Nanobody variants against a Bet v I/major latex protein from Nelumbo nucifera

The surface covered by the binder consisted mainly of β-strands, together with the adjoining N-terminal loop, and presented a mixture of small polar, aliphatic and charged side chains. It belonged to a Bet v I/major latex protein domain-containing protein from the sacred lotus, Nelumbo nucifera, and the binder was a nanobody (VHH). All structures and outcomes described here were computed predictions, and none was measured in a laboratory.

Target sequence: MALTGTVQIEKEIQSSPKKFFHRFMDLPSHFHKAVGHDSHRSTLLEGDGKNVGSLLHFNYALDGTTVRGTVFKIEALHEEKYLVIFGGHEGDALKRYKVVKIIYQVIPKHPKSSVICSIEYEKLNESVPDPTDYVNYGGKIIEGIDGIALQD

Starting nanobody: QVQLVESGGALVQPGGSLRLSCAASGFTVFESLMRWYRQAPGKEREWVATIFSGTSSTAYEDSVKGRFTISRDDARNTVYLQMNSLKPEDTAVYYCAKENVSYFGRPSTDSWGQGTQVTVSS

Co-folded model of the target and the binder:
Amino acid sequence: MALTGTVQIEKEIQSSPKKFFHRFMDLPSHFHKAVGHDSHRSTLLEGDGKNVGSLLHFNYALDGTTVRGTVFKIEALHEEKYLVIFGGHEGDALKRYKVVKIIYQVIPKHPKSSVICSIEYEKLNESVPDPTDYVNYGGKIIEGIDGIALQD
Amino acid sequence: QVQLVESGGALVQPGGSLRLSCAASGFTVFESLMRWYRQAPGKEREWVATIFSGTSSTAYEDSVKGRFTISRDDARNTVYLQMNSLKPEDTAVYYCAKENVSYFGRPSTDSWGQGTQVTVSS
Repeated sequence: MALTGTVQIEKEIQSSPKKFFHRFMDLPSHFHKAVGHDSHRSTLLEGDGKNVGSLLHFNYALDGTTVRGTVFKIEALHEEKYLVIFGGHEGDALKRYKVVKIIYQVIPKHPKSSVICSIEYEKLNESVPDPTDYVNYGGKIIEGIDGIALQD
Repeated sequence: QVQLVESGGALVQPGGSLRLSCAASGFTVFESLMRWYRQAPGKEREWVATIFSGTSSTAYEDSVKGRFTISRDDARNTVYLQMNSLKPEDTAVYYCAKENVSYFGRPSTDSWGQGTQVTVSS
């Protein structure tokens, strides 16, 4: 049985790909507003938050109550494709997953674009569930950032 | 049309080494989660190794960890499996696989090659 896999969610957005991606790449400014809770925070730890190698700490509650903390590293950024990869560096996500990579990509389309959030993972063991709670949370981030980008 | 063509399987002695190749077409291997599986006679196909999309991160089944290395050459659109310190229990048909991700609540599926035979015997 493979310990690796991918889960993903796709959300239609109303904002343009460029506006969406610009706001998304400024998560420390928008994260708490995007997900609607002050306990959900993104903090820049290293780098500028917009280049490969940047480290960002996230506080989040997947179930709405239990606050978790994970440091993610930007492992890849392709602005021309509206694509960014966050790799789990340390923290709560790594208590269950040896590898957790969160991939966001805006897909330009007519009449409305979409954003795909994919999570590639390696489980610590077979008893660990697929990270559907994380990918659903990624969908909420997409919706929240879309709302913020539309206010521009 | 996704196509995967494995090669490099051979008969080797215990302790030997082989490098398997998987030439891919119809998609970009760098942008996909790629796996090697193997199937011994009379057994279910089992996962061996994974290389994640967009990075050099990898994962291995415990019995091959430290002996096998999955890699890719993005310019050639090819995935490799370097197998060292081969044992008789590594005897199997080895398959390269591309993960196909689904949105409709279905688990991912894989697209498979035809496989290449590896036989480890004295």

Residues were numbered sequentially along each chain, not by an antibody scheme. In the starting complex, the binder's Leu33 and Arg35 in CDR1, Trp47 in the framework, and Glu99 and Val101 in CDR3 lay along the target's N-terminal segment. CDR2 reached from target Thr4 across to target Lys101 and Glu120. Each design was made from the running best and compared with it, beginning with the starting nanobody.

(1) Y103R, in CDR3, left computed binding about where it was. The binder's tyrosine had rested against target Glu10, and the arginine formed a salt bridge with the same residue. An exposed charge pair often gains little once the cost of shedding water is paid, which may explain the even exchange. The starting design remained the running best.

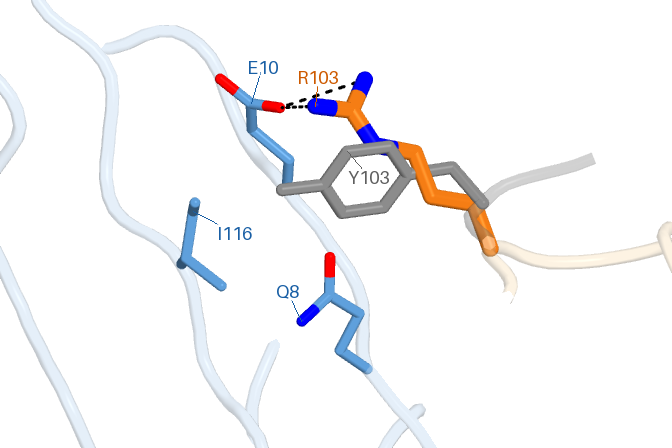
Y103R beside target Gln8, Glu10 and Ile116, with the old side chain in gray, the new one in orange and target residues in blue. Throughout, dashed lines are the polar contacts of just the one model drawn; the text follows the consensus of the predictions, so the two can differ.

(2) With E31R+E99R, computed binding fell sharply. The binder's Glu31, in CDR1, had formed a salt bridge with target Lys81, while its Glu99 had lain against target Gly5 and Thr6, hydrogen bonding to the backbone and side chain of the latter. The variant could not be placed reliably on the target. Arginine would be expected to repel the lysine and could not replace a carboxylate as an acceptor, so either reversal might have been responsible.

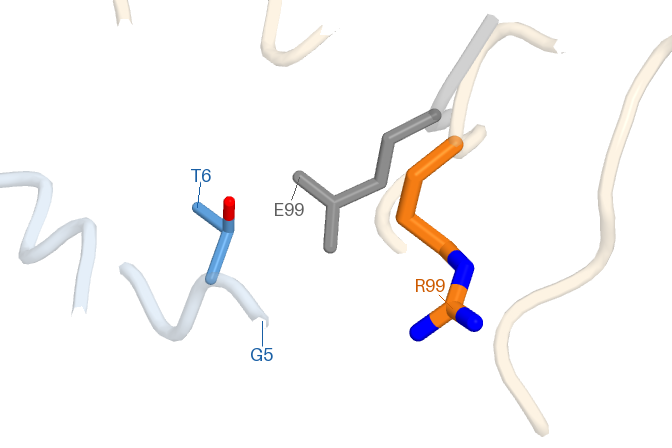
E99R with target Gly5 and Thr6.

(3) L33H, in CDR1, brought computed binding down by a large margin. The binder's leucine had fitted against target Gly5 and Glu120, and with histidine no dependable binding mode emerged. Because glycine leaves a strand's backbone uncovered, this patch probably suited a compact aliphatic side chain better than a rigid, polar ring.

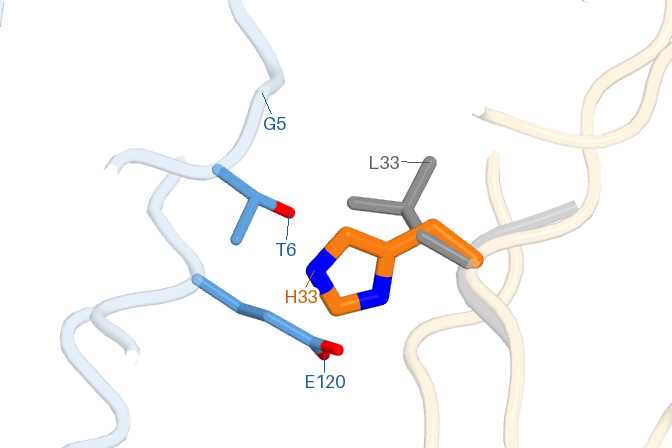
L33H laid onto the earlier design's pose, with target Gly5, Thr6 and Glu120.

(4) Computed binding dropped steeply for S57V+A59K, both in CDR2. The binder's Ser57 had hydrogen bonded to target Lys101, and its Ala59 had touched target Glu122, but the variant's position was uncertain. Valine lacks the hydroxyl for that bond, and lysine may have been too long for the alanine's place despite the nearby acid. The two effects were not separated.

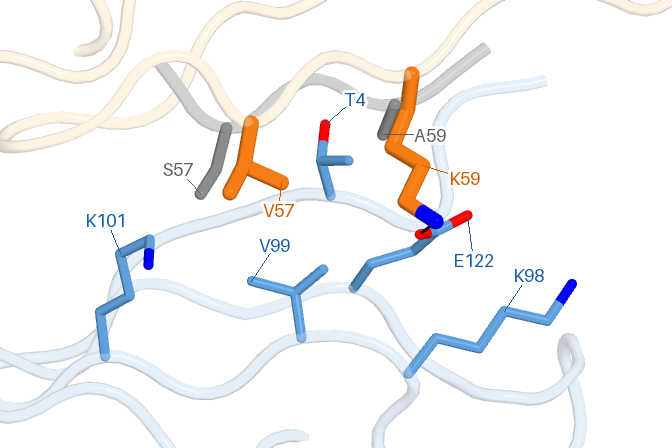
S57V+A59K among target Thr4, Lys98, Val99, Lys101 and Glu122.

(5) S57I+Y103D sent computed binding far down. No reliable complex was predicted, so only the former contacts could be interpreted. Isoleucine removed the binder hydroxyl that had bonded to target Lys101, and aspartate put a negative charge where tyrosine had met target Glu10. Both designs with a branched hydrophobic residue at binder position 57 fared badly, although each carried a second mutation.

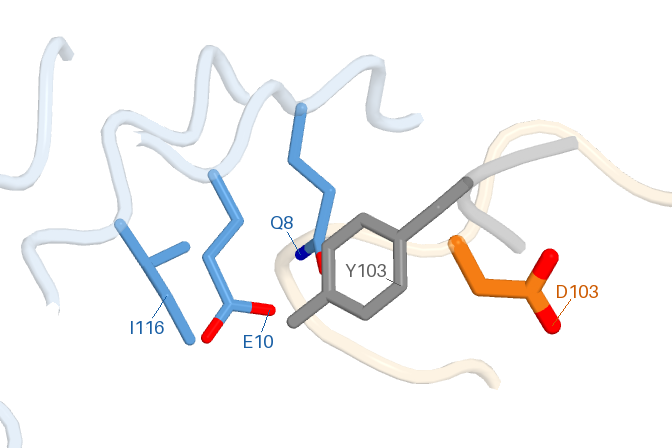
Y103D superimposed on the earlier design's pose, near target Gln8, Glu10 and Ile116.

(6) For L33N+T50R, computed binding was much lower. The binder lost both the leucine that covered target Gly5 and Glu120 and the CDR2 threonine that nestled against target Thr4 and hydrogen bonded to it. Its orientation could no longer be assigned with confidence. Asparagine plausibly offered too little nonpolar surface, and arginine may have crowded a closely fitted site.

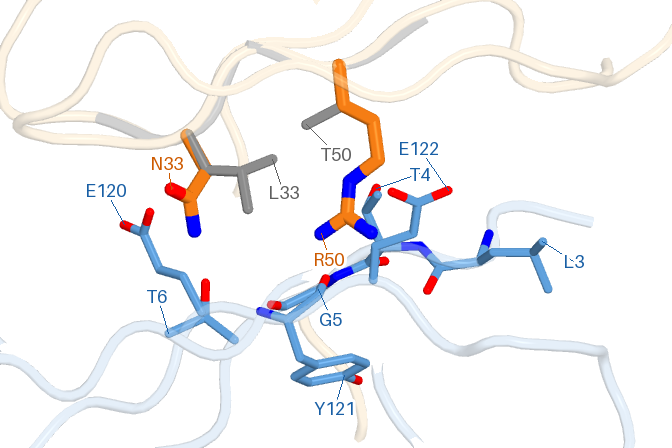
L33N+T50R laid onto the earlier design's pose, with target Leu3 to Thr6 and Glu120 to Glu122.

(7) T55V, in CDR2, made no appreciable difference to computed binding. The binder's threonine had leaned on target Glu75, whereas the valine leaned on target Lys101. The two side chains are nearly the same shape, so the hydroxyl appeared dispensable in this setting. The starting design was still the running best.

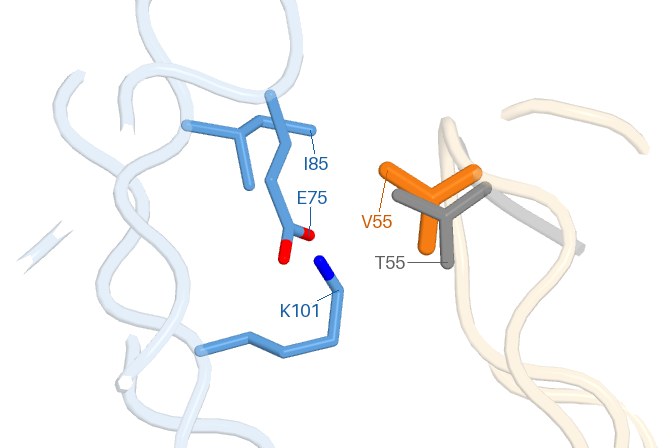
T55V with target Glu75, Ile85 and Lys101.

(8) With T55D+F104Y, computed binding went up. The binder's Asp55 formed a salt bridge with target Lys101. It also kept the contact with target Glu75 and added a backbone hydrogen bond to it, although two negative charges now lay close together. In CDR3, Phe104 had made no steady contact, and Tyr104 only grazed target Thr132. Elsewhere, binder Phe30 and Glu31 gained packing against target His78 and Leu83, and the backbone of binder Leu33 bonded to target Glu120, while contacts with target Ala2 and Glu122 lapsed. Neither mutation could be credited alone, and both passed into the new running best.

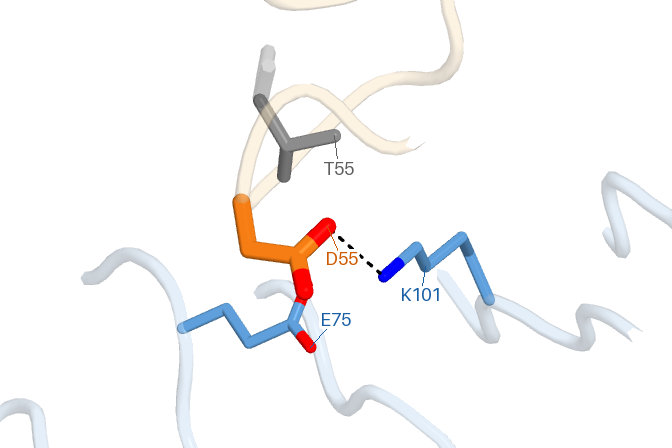
T55D with target Glu75 and Lys101.

(9) L33Y lowered computed binding severely. The binder's leucine had packed against target Gly5 and Glu120, with a backbone hydrogen bond to the latter, and the tyrosine variant found no convincing placement. Together with the histidine and asparagine designs, this suggested that the site needed both the size and the aliphatic character of leucine.

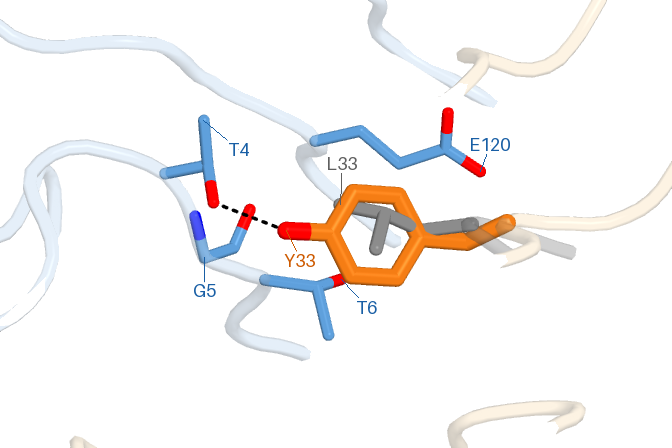
L33Y beside target Thr4, Gly5, Thr6 and Glu120.

(10) V101D, in CDR3, took computed binding down. The binder's valine had spanned target Thr6 and Gln8, but aspartate touched only Gln8, presumably because a carboxylate packs poorly against the threonine's methyl group. Binder Tyr104 gained packing and a hydrogen bond with target Asn136, and binder Phe30 moved from target His78 to Ala76, evidently without making up the difference.

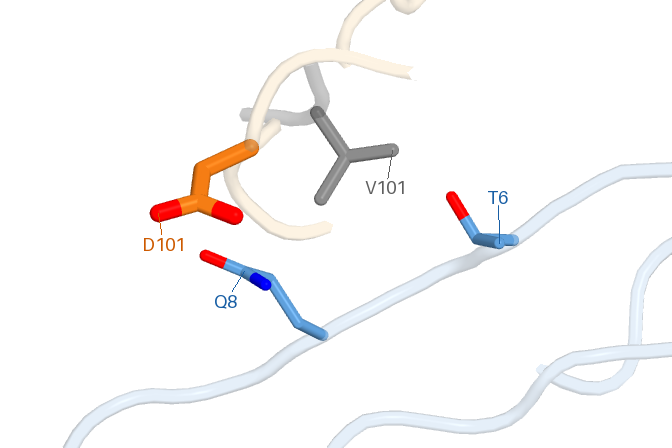
V101D with target Thr6 and Gln8.

(11) Computed binding rose with G54R, in CDR2. The binder's glycine had scarcely reached target Glu75 and Ile85, whereas arginine lay against Ile85, probably contributing through its long side chain more than its charge. The nanobody also shifted. Its Trp47 and Ala59 regained target Ala2 and Glu122, and its Ser53 backbone bonded to target Lys101, while CDR1 gave up contacts with target His78, Lys81 and Leu83. The gain may therefore have reflected this reseating as well. The design became the running best.

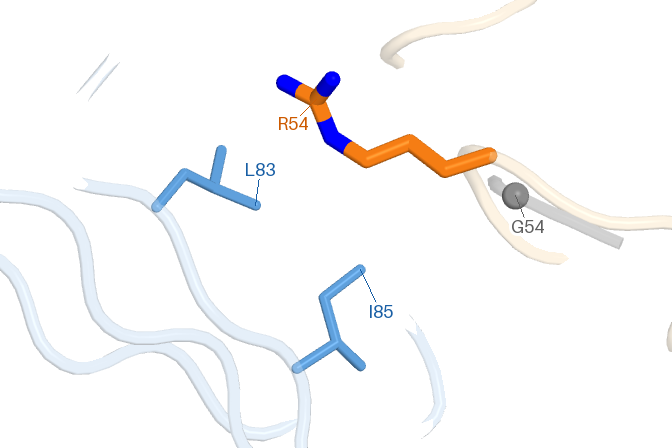
G54R with target Leu83 and Ile85, the old binder laid onto the new pose.

(12) S53G+D55N reduced computed binding. The binder's Ser53 had hydrogen bonded to target Glu120 through its side chain, and to target Lys101 and Glu120 through its backbone; glycine held no lasting contact. Binder Asn55, lacking the charge for the salt bridge with Lys101, merely brushed those two residues. CDR3 gained backbone hydrogen bonds with target Gln8 and Glu10, but a bond to target Thr4 and packing on target Val99 and Glu122 were lost. A looser CDR2 was a likely cause, though the mutations were not tested separately.

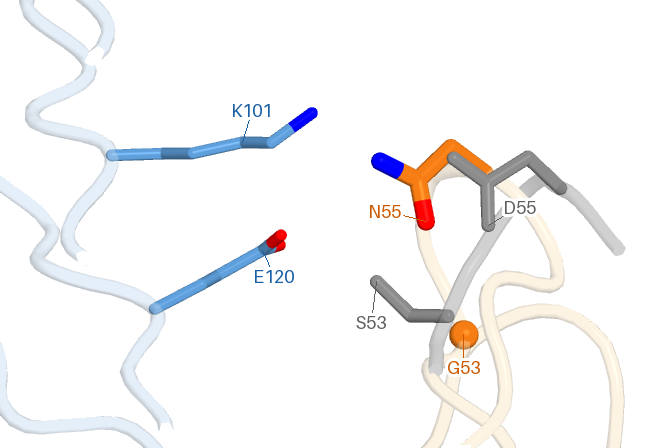
S53G+D55N with target Lys101 and Glu120, the old binder laid onto the new pose.

(13) F52N+D55Q produced a large fall in computed binding. The binder's Phe52 had covered target Thr4, Val99, Glu120 and Tyr121, and its Asp55 had paired with target Lys101. The variant yielded no trustworthy arrangement. A small amide was unlikely to replace an aromatic ring lying across several strands, although a contribution from the glutamine could not be excluded.

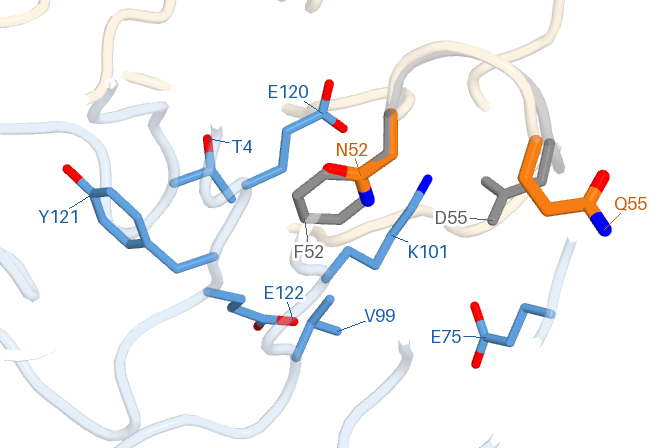
F52N+D55Q laid onto the earlier design's pose, with target residues including Thr4, Val99, Lys101, Glu120 and Tyr121.

(14) After S53I, computed binding went down markedly. Isoleucine made only glancing contact with target Glu120 and kept none of the serine's hydrogen bonds. Binder Phe52 and Ala59 lost target Val99 and Glu122, although binder Arg54 reached target Ile103 and binder Tyr103 bonded to target Gln8. This single mutation pointed to a need for a small hydrogen-bonding residue at position 53, with added bulk perhaps explaining why it fared worse than the glycine-containing design.

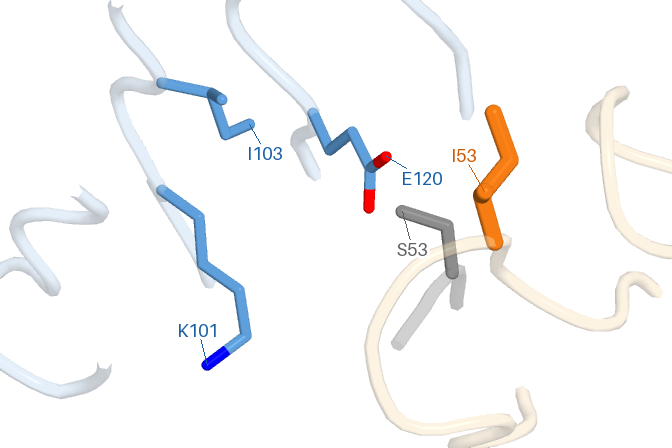
S53I beside target Lys101, Ile103 and Glu120.

(15) Computed binding declined with V101T. Like aspartate before it, the binder's threonine retained target Gln8 but lost target Thr6, and a new contact between binder Tyr104 and target Ile9 did not compensate. Since threonine essentially exchanges one methyl group of valine for a hydroxyl, nonpolar character seemed to matter here in addition to shape.

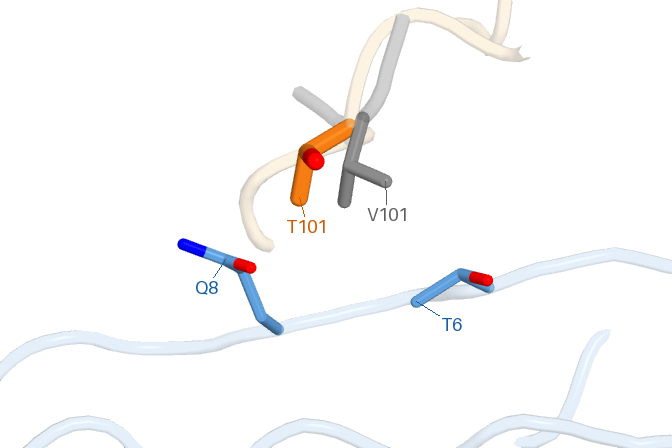
V101T with target Thr6 and Gln8.

(16) S53R+E99H left computed binding far below that of the running best. The mutations removed the binder's serine that bonded to target Lys101 and Glu120 and its glutamate that bonded to target Thr6, and the resulting complex was too uncertain to interpret. Arginine was probably too large for position 53, and histidine a poor substitute for a carboxylate, but their shares remained unknown.

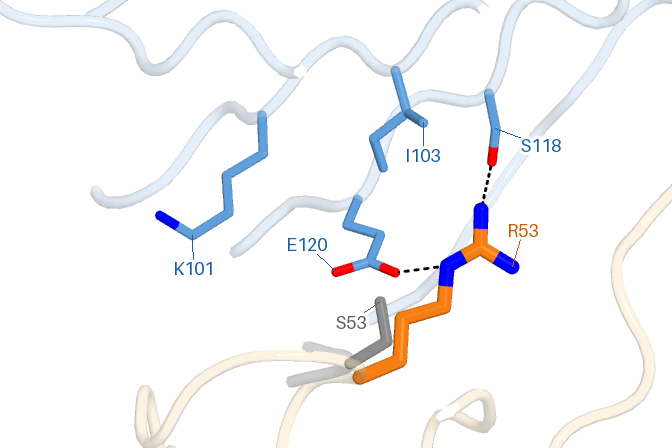
S53R among target Lys101, Ile103, Ser118 and Glu120.

(17) D55T raised computed binding and was carried forward. Restoring the binder's threonine exchanged the salt bridge with target Lys101 for packing against it and removed the negative charge beside target Glu75. Binder Ser57 now hydrogen bonded to that lysine, while the backbone of binder Ser53 released it. Relief of repulsion may have outweighed the lost charge pair. The earlier rise with T55D+F104Y thus need not have come from the aspartate, although G54R had altered the pose in between.

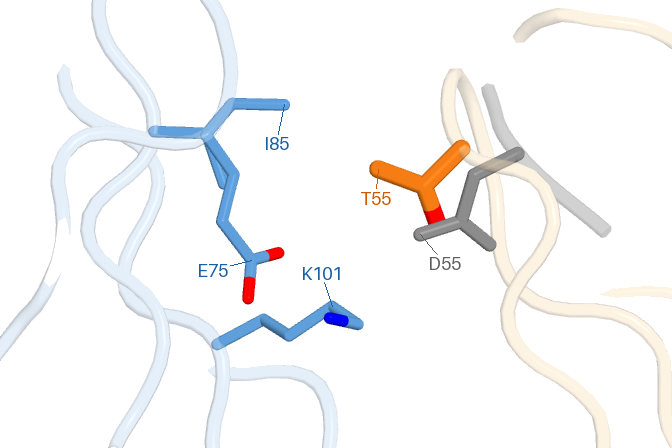
D55T with target Glu75, Ile85 and Lys101.

Design 17 was the best overall. It differed from the starting nanobody by G54R+F104Y, its interface was predicted with confidence, and its computed binding was far higher than at the start.

Final nanobody: QVQLVESGGALVQPGGSLRLSCAASGFTVFESLMRWYRQAPGKEREWVATIFSRTSSTAYEDSVKGRFTISRDDARNTVYLQMNSLKPEDTAVYYCAKENVSYYGRPSTDSWGQGTQVTVSS

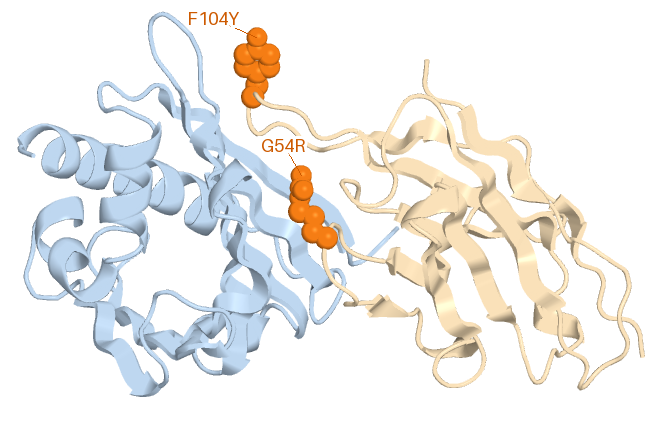
The final complex, with the target in pale blue, the binder in pale orange and the side chains that differ from the start as orange spheres.

Taken together, the predictions favored a binder that followed the target's first strand with hydrogen bonds and compact nonpolar side chains. Single mutations supported the binder's aliphatic Leu33 over target Gly5 and its Val101 against target Thr6 and Gln8. Binder Arg35 and Thr50 bonded to target Thr4, binder Glu99 and Ser108 bonded to target Thr6, and binder Trp47 covered the N-terminal residues, although none of these was tested alone. In the binder's CDR2, the favored pattern was an aromatic Phe52, a small hydrogen-bonding Ser53 at target Glu120, a long Arg54 over target Leu83 and Ile85, and neutral Thr55 and Ser57 beside target Lys101. The evidence for binder Phe52, Ser57, Ala59 and Tyr104 came only from paired mutations, while position 103 accepted either tyrosine or arginine. The predictions disfavored rings or polar groups at binder position 33, bulk or loss of the hydroxyl at 53, polar residues at 101 and, once Arg54 was present, a negative charge at 55 next to target Glu75.